# Reading a nanobody interface, swap by swap

Let's begin with our starting design, a nanobody modelled against a Halobacterial output domain-containing protein from unclassified Halobacteriales. Nothing here is measured at the bench: structures and binding effects alike are computed predictions.

The target, possibly one domain of the protein: MSQSTTIRMSEFDVEGTEPLSRTIYGAVAEAKGVDPLDLAPLAQVIDCDSLDKFVAQSSDNVTFSIQFEYAGCRVTITETEISIDPKEDS

The starting nanobody: EVQLVESGGGLVQAGGSLRLFCAASGFTLGDNMVAWLRQAPGKRREWVALITKQGGILYADSVKDRFTISRDNAKNTVSLQMNSLKPEDTAIYFCARFNPDEEVLWGQGTQVTVSS

Backbone model:
Amino acid sequence: MSQSTTIRMSEFDVEGTEPLSRTIYGAVAEAKGVDPLDLAPLAQVIDCDSLDKFVAQSSDNVTFSIQFEYAGCRVTITETEISIDPKEDS
Amino acid sequence: EVQLVESGGGLVQAGGSLRLFCAASGFTLGDNMVAWLRQAPGKRREWVALITKQGGILYADSVKDRFTISRDNAKNTVSLQMNSLKPEDTAIYFCARFNPDEEVLWGQGTQVTVSS
């Protein structure tokens, strides 16, 4: 049974000032039980700065479910949340 | 001054193929993330595929293994090869470029109609 972490776009967070990369790094490190400094740079997998712009410009009027693999986790980004799903077979 | 122009749309029977093109003028497309999106009648616009400036590629689950995005820097274009087309792929297809420093730039869209 896999364990996943879901991070909602919350009104209490400093929304818009935190890049998606920081959220993804923290959640993946926690899910894997590793030091964030041991993770490969997220920029090697995806262009986080442009992705931030896509999400900011699209969340009100575009349906999306962007999925990619990072550090043994499946990362899913939708208009309302970020989900981190660690692979069970690792 | 700067613009994106889509082309390659049309009418095709289910199971067929089309290739869409997104051509940029006034800027270098390869310095940007480029996405394809589509909007079916009466539905919200939905993301289809993207290619990053580093060449990373992602697809929506609904088109994975049927659609292929690619970039030709010499021609300053991005294309979308669409195979095994289904009636539910009928939509207006848009390309857009994204970068952290500029407003999103949208093309005008090209109609794809897949008949059963």

Numbering runs sequentially along each chain, without an antibody scheme. Both chains have a Lys53, so watch whose is whose.

The nanobody's framework lies along a target loop and strand. Its Arg44 hydrogen-bonds to the backbone of target Asp60, Arg45 and Trp47 pair backbones with target Thr63, and Trp47 also covers target Phe54, Phe64 and Ile66. CDR1 and CDR3 meet the target helix running from Asp49 to Gln57, while CDR2 sits beside target Asp47.

Each step changes the current lead, our best design so far, and only predicted improvements carry forward. Swaps are always in the binder.

## 1. Position 98

We start in CDR3 with phenylalanine 98 to tyrosine. The phenylalanine rests against target Lys53 and Phe54. Modelling suggests that the binder gains affinity, so this becomes the current lead. Tyr98 keeps the same partners. Its hydroxyl may suit a partly exposed site, but the contacts don't explain the gain.

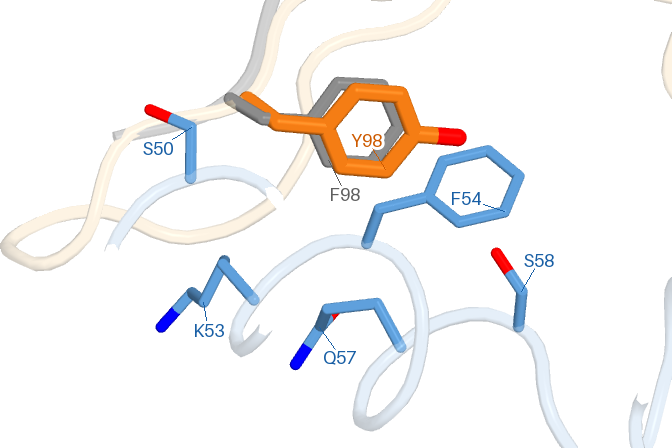
Phenylalanine 98 to tyrosine near target Lys53 and Phe54, with the old side chain gray, the new one orange and target residues blue. The close-ups each come from a single predicted structure, whose polar contacts are dashed; the discussion ignores those that don't recur across predictions.

## 2. Positions 99 and 100

Next come asparagine 99 to glutamine and proline 100 to histidine, both in CDR3. The asparagine grazes target Ser50 and Lys53; the proline leans on target Asp49. Versus the current lead, the pair is predicted to bind about equally well. Gln99 stays peripheral and His100 moves onto target Lys53, apparently trading one contact for another.

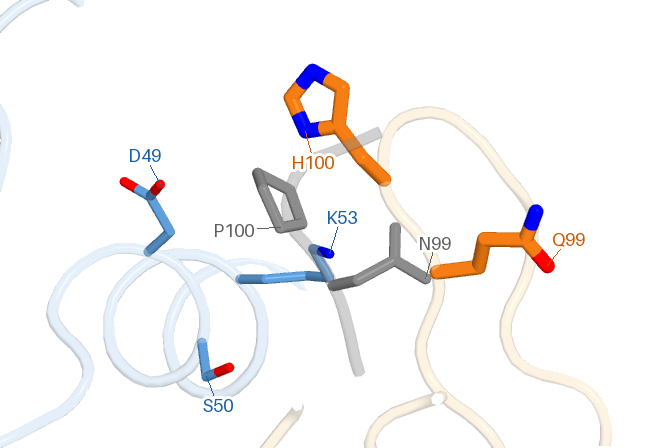
Asparagine 99 to glutamine and proline 100 to histidine, with target Asp49, Ser50 and Lys53.

## 3. Positions 52 and 53

In CDR2, we take threonine 52 to tyrosine and lysine 53 to serine. Both old residues touch target Asp47. With these swaps, modelled binding weakens. Tyr52 reaches target Ile46 and bonds to the backbone of Val45, but Ser53 hardly meets Asp47. Removing a positive charge beside that acid could be the cost, though the tyrosine's bulk may contribute.

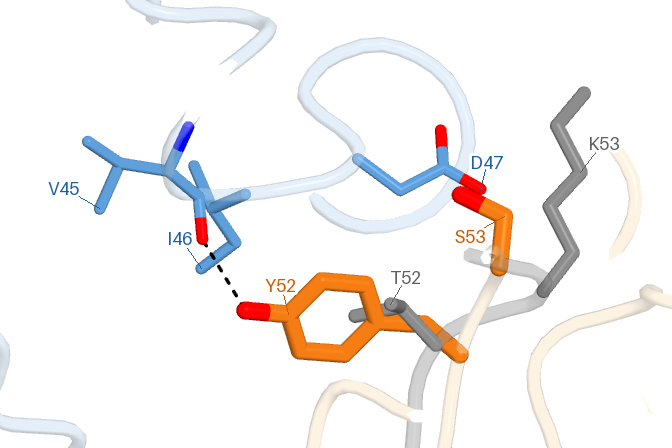
Threonine 52 to tyrosine and lysine 53 to serine, with target Val45, Ile46 and Asp47.

## 4. Position 50

Now take leucine 50 to tyrosine, where the CDR2 leucine just brushes target Ile66. Modelling suggests that the binder retains its affinity. Tyr50 finds target Phe54, but binder Met33 leaves target Leu51 and binder Pro100 leaves target Asp49. Gains and losses seem to cancel.

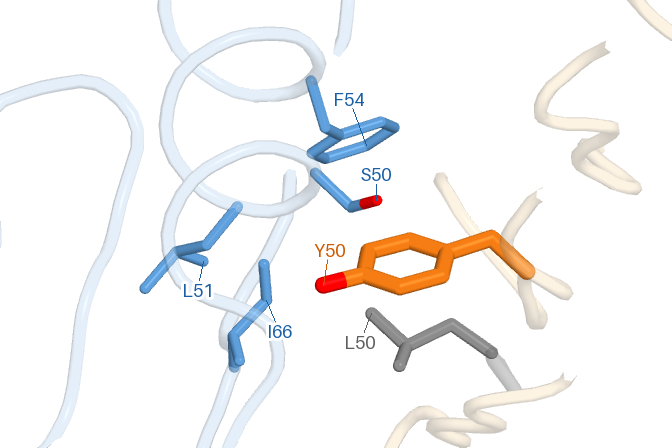
Leucine 50 to tyrosine, with target Ser50, Leu51, Phe54 and Ile66.

## 5. Positions 54 and 98

Here we combine glutamine 54 to asparagine with tyrosine 98 to glutamate. The glutamine, in CDR2, skims target Asp47; the tyrosine lies on target Lys53 and Phe54. Against the current lead, predicted binding is far worse. No reliable pose emerges. A charge replacing a ring beside target Phe54 is a plausible culprit, but this step cannot separate the swaps.

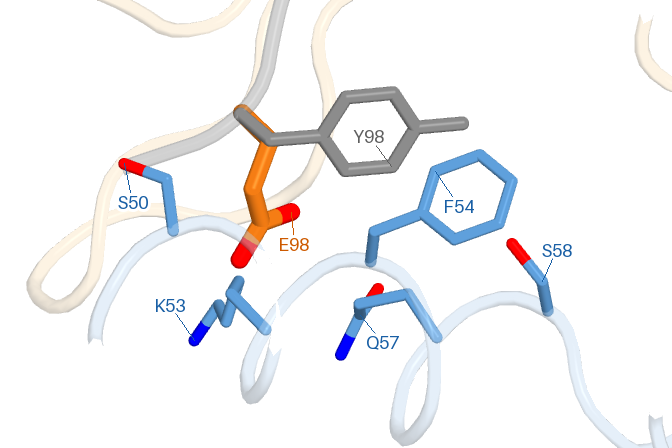
Tyrosine 98 to glutamate, laid onto the earlier design's pose, near target Lys53 and Phe54.

## 6. Position 102

Consider glutamate 102 to asparagine in CDR3, where the glutamate's backbone hydrogen-bonds to target Lys53. After the swap, binding should stay about the same. Asn102 only skirts that lysine, so neither the bond nor the negative charge looks essential.

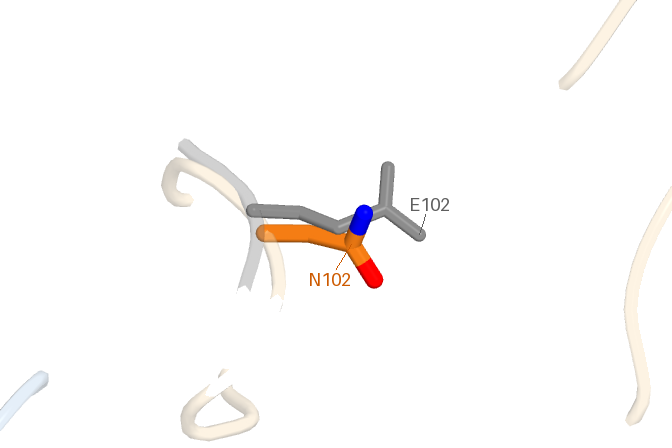
Glutamate 102 to asparagine, with no target residue close enough to be drawn.

## 7. Positions 33 and 99

We turn to methionine 33 to arginine and asparagine 99 to tryptophan. The methionine, in CDR1, nestles against target Ser50 and Leu51, while the asparagine lightly touches target Ser50 and Lys53. Modelling suggests a large loss of affinity, and the complex cannot be placed with confidence. Burying a charge near the leucine or crowding the helix with tryptophan could each be responsible.

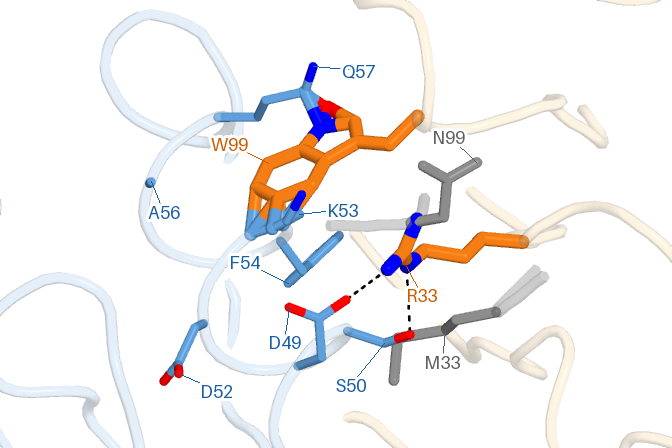
Methionine 33 to arginine and asparagine 99 to tryptophan, near target Ser50, Lys53 and Phe54.

## 8. Positions 52 and 98

This step pairs threonine 52 to isoleucine with tyrosine 98 to threonine. Thr52 sits against target Asp47, and Tyr98 against target Lys53 and Phe54. Versus the current lead, the pair is expected to bind worse. Ile52 adds contact with target Ile46. Thr98 bonds to the backbone of target Ser50 but gives up target Lys53, and binder Trp47 slips off target Phe54. Losing the ring may loosen this patch, though neither swap is isolated.

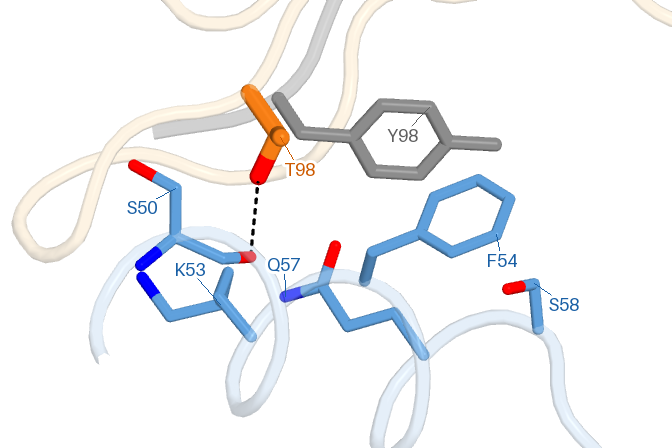
Tyrosine 98 to threonine, with target Ser50, Lys53 and Phe54.

## 9. Positions 52 and 58

Back in CDR2, we try threonine 52 to serine and leucine 58 to glutamate. The threonine meets target Asp47, and the leucine now lightly borders target Ile46, Ile66 and Phe68. With both applied, predicted binding weakens. Ser52 nearly loses Asp47, while Glu58 presses against Ile66 and Phe68. Those oily neighbours probably make poor company for a carboxylate, although the serine may share the blame.

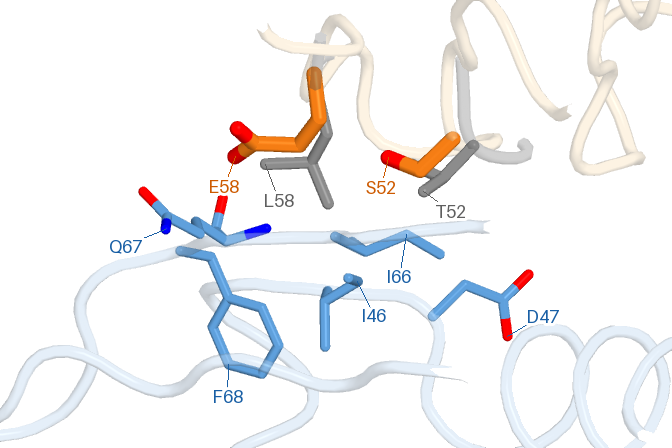
Threonine 52 to serine and leucine 58 to glutamate, with target Asp47, Ile66 and Phe68.

## 10. Position 104

What about valine 104 to tyrosine? This CDR3 valine rests on target Gln57. Modelling suggests that affinity is essentially retained. Tyr104 rests on the same glutamine, so the larger ring seems to fit without adding much.

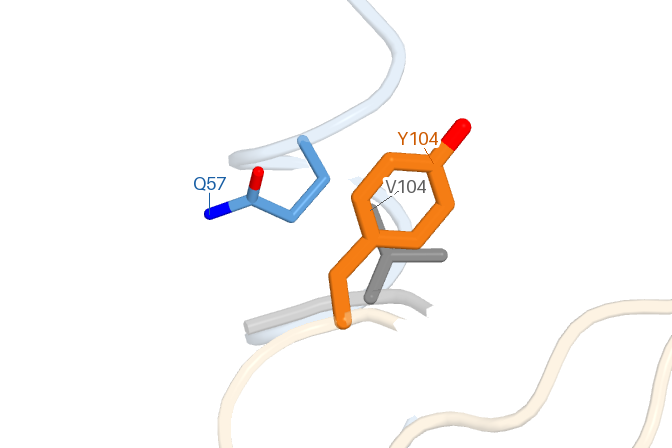
Valine 104 to tyrosine, beside target Gln57.

## 11. Positions 52 and 53

Now we make threonine 52 to glycine and lysine 53 to arginine, at the CDR2 residues lying against target Asp47. Versus the current lead, the pair is predicted to bind better, and both swaps carry forward. Arg53 forms a salt bridge and a backbone hydrogen bond with Asp47, and also bonds to target Ser50. Gly52 makes little contact. Arginine's broad charged tip plausibly suits this site, with glycine perhaps making room, but we see only their joint effect.

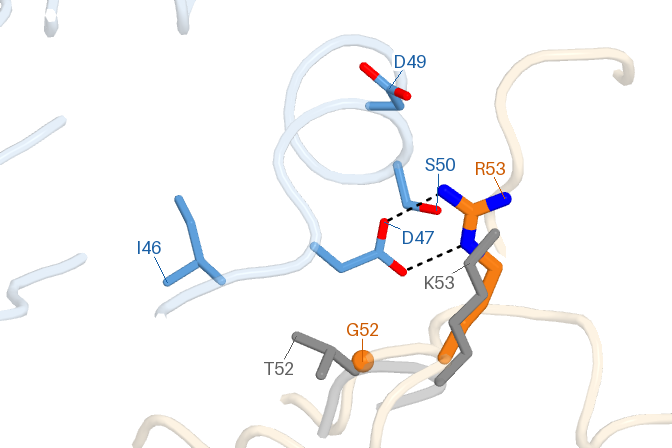
Threonine 52 to glycine and lysine 53 to arginine, with target Ile46, Asp47, Asp49 and Ser50.

## 12. Positions 54 and 56

Further along CDR2 come glutamine 54 to asparagine and glycine 56 to serine. The glutamine grazes target Asp47; the glycine has no lasting partner. With these swaps, binding should strengthen, and this becomes the current lead. Asn54 hydrogen-bonds to the backbones of target Ala43 and Ile46, while Ser56 brushes target Val45 through Asp47. The shorter amide may be well placed for that backbone, though the serine could help too.

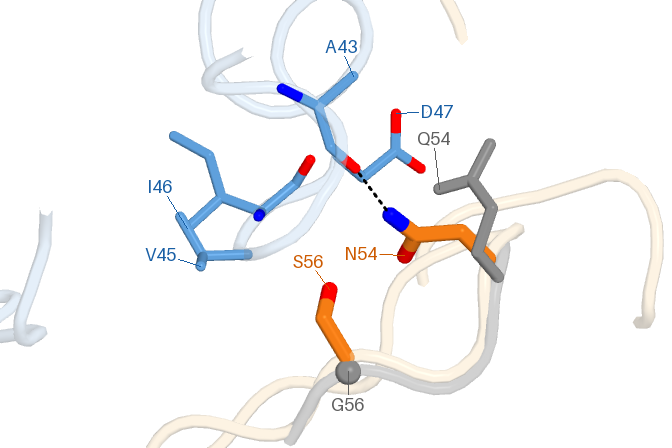
Glutamine 54 to asparagine and glycine 56 to serine, with target Ala43, Val45, Ile46 and Asp47.

## 13. Position 98

We now make tyrosine 98 to glutamate alone, replacing the ring on target Lys53 and Phe54. Modelling suggests that the binder loses much of its affinity, again with no trustworthy pose. This swap is therefore enough to do the damage, and likely explains step 5. A nearby lysine apparently cannot compensate for lost aromatic packing.

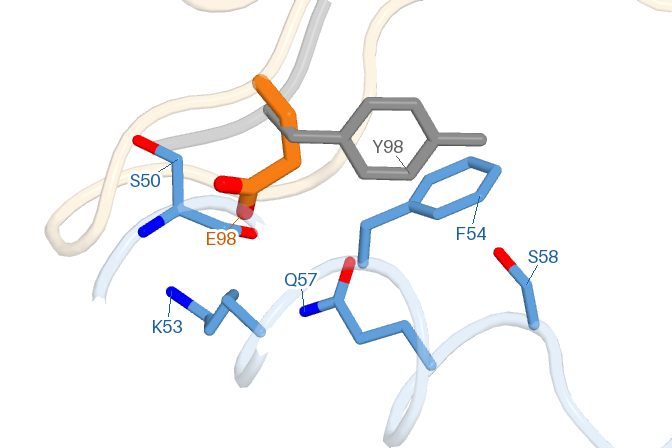
Tyrosine 98 to glutamate, near target Ser50, Lys53, Phe54 and Gln57.

## 14. Position 102

Glutamate 102 to lysine reverses the charge of a residue whose backbone bonds to target Lys53. Compared with the current lead, it is predicted to bind about as well. That bond survives, although neighbouring CDR3 bonds to target Lys53 and Gln57 disappear. Charge seems to matter little here.

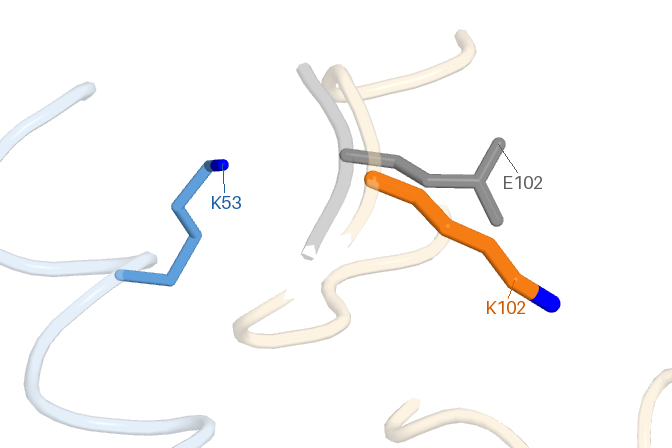
Glutamate 102 to lysine, beside target Lys53.

## 15. Position 53

Next is arginine 53 to asparagine. The arginine holds target Asp47 through a salt bridge and backbone bond, and reaches target Ser50. With this swap, modelled binding weakens sharply. Asn53 still touches Asp47 but makes none of those bonds, suggesting that arginine's charge and reach are central to this lead.

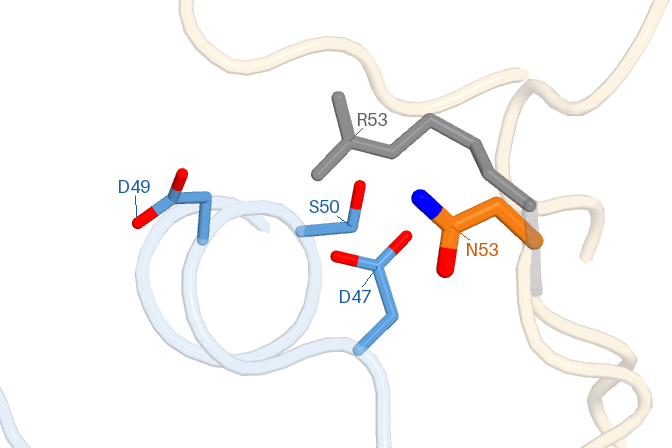
Arginine 53 to asparagine, with target Asp47, Asp49 and Ser50.

## 16. Position 52

Take glycine 52 to glutamate, where the glycine scarcely touches target Asp47. Modelling suggests that the binder loses affinity. Glu52 contacts target Ile46 and bonds to the backbone of Asp47, but binder Arg53 loses its packing and backbone bond there, and binder Asn54 releases target Ala43. The newcomer seems to displace its neighbours while putting acid beside acid.

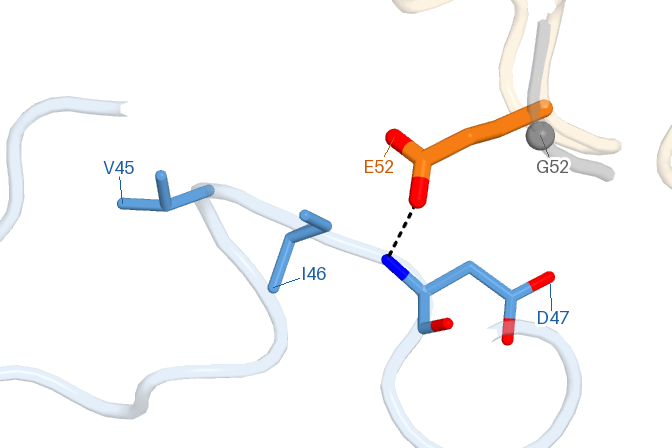
Glycine 52 to glutamate, with target Val45, Ile46 and Asp47.

## 17. Positions 53 and 100

We combine arginine 53 to asparagine with proline 100 to histidine. The arginine engages target Asp47 and Ser50; the proline touches target Asp49 and bonds through its backbone to target Lys53. Versus the current lead, expected binding is far worse. His100 lies against that lysine, and Asn53 now hydrogen-bonds to Asp47 and Ser50, but the salt bridge is gone. Alongside step 15, this suggests that neutral bonds cannot replace it.

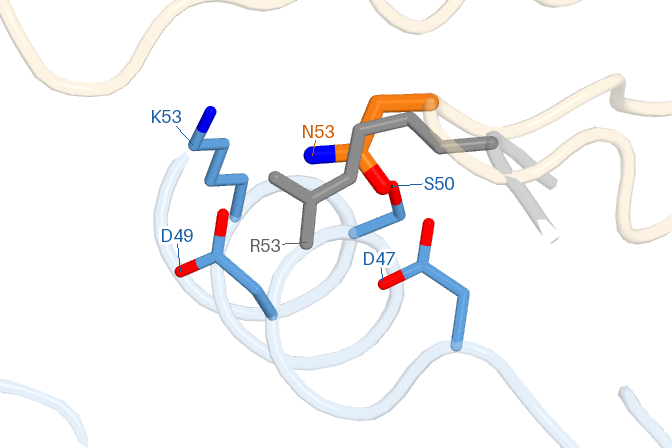
Arginine 53 to asparagine, with target Asp47, Asp49, Ser50 and Lys53.

## 18. Position 102

Glutamate 102 to valine puts a hydrophobic side chain where the binder's backbone meets target Lys53. Once it is applied, binding should persist nearly unchanged. Val102 keeps the backbone bond. With asparagine and lysine also tolerated, this side chain probably contributes little.

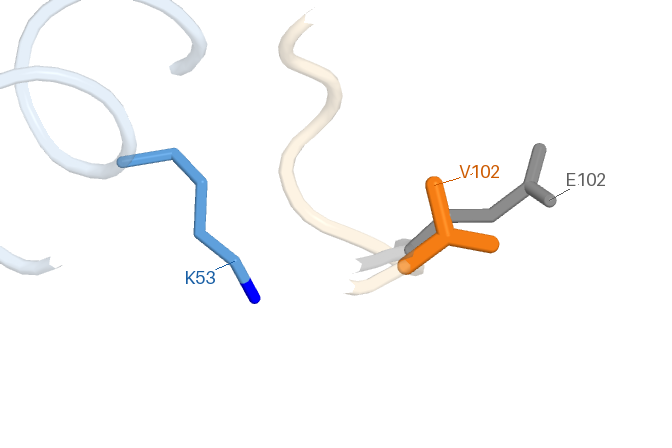
Glutamate 102 to valine, beside target Lys53.

## 19. Position 56

Here we try serine 56 to tyrosine. The serine skims target Val45, Ile46 and Asp47. Modelling suggests that affinity falls. Tyr56 settles on Ile46, but binder Asn54 loses its bonds to the backbones of target Ala43 and Ile46. The ring probably crowds out a more useful interaction.

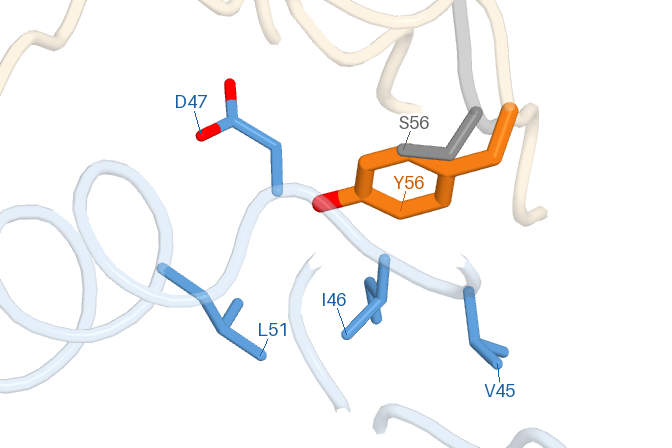
Serine 56 to tyrosine, with target Val45, Ile46, Asp47 and Leu51.

## What this target wants

The best design is the lead from step 12, carrying Gly52, Arg53, Asn54, Ser56 and Tyr98. It is predicted to bind far better than the start, with a confidently modelled interface.

Its sequence: EVQLVESGGGLVQAGGSLRLFCAASGFTLGDNMVAWLRQAPGKRREWVALIGRNGSILYADSVKDRFTISRDNAKNTVSLQMNSLKPEDTAIYFCARYNPDEEVLWGQGTQVTVSS

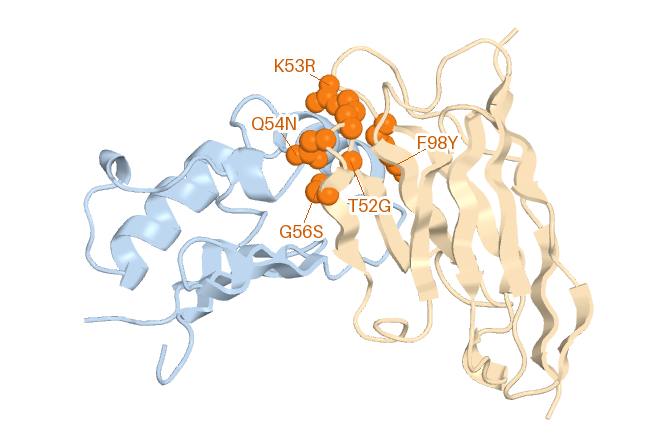
The whole final complex, with the target pale blue, the binder pale orange and side chains that differ from the start as orange spheres.

So what do the predictions favor? In the binder's CDR2, they favor arginine at 53, pairing with target Asp47 and reaching Ser50, and asparagine at 54, bonding to the target backbone. Small residues at 52 and 56 appear to leave room for both. In CDR3, they favor an aromatic ring at 98, preferably tyrosine, against target Lys53 and Phe54.

Binder Met33 and Leu58 supply hydrophobic contacts, and designs that charge them fare worse in the models, though always with a second swap. Framework Leu37, Arg44, Arg45 and Trp47 hold the target from Asp60 to Ile66, but are never varied. Binder positions 50, 102 and 104 tolerate the swaps tried.

Above all, the predictions argue against a short neutral residue at binder position 53, an acid at 52 or 98, and bulk in CDR2 that wins a contact at its neighbours' expense.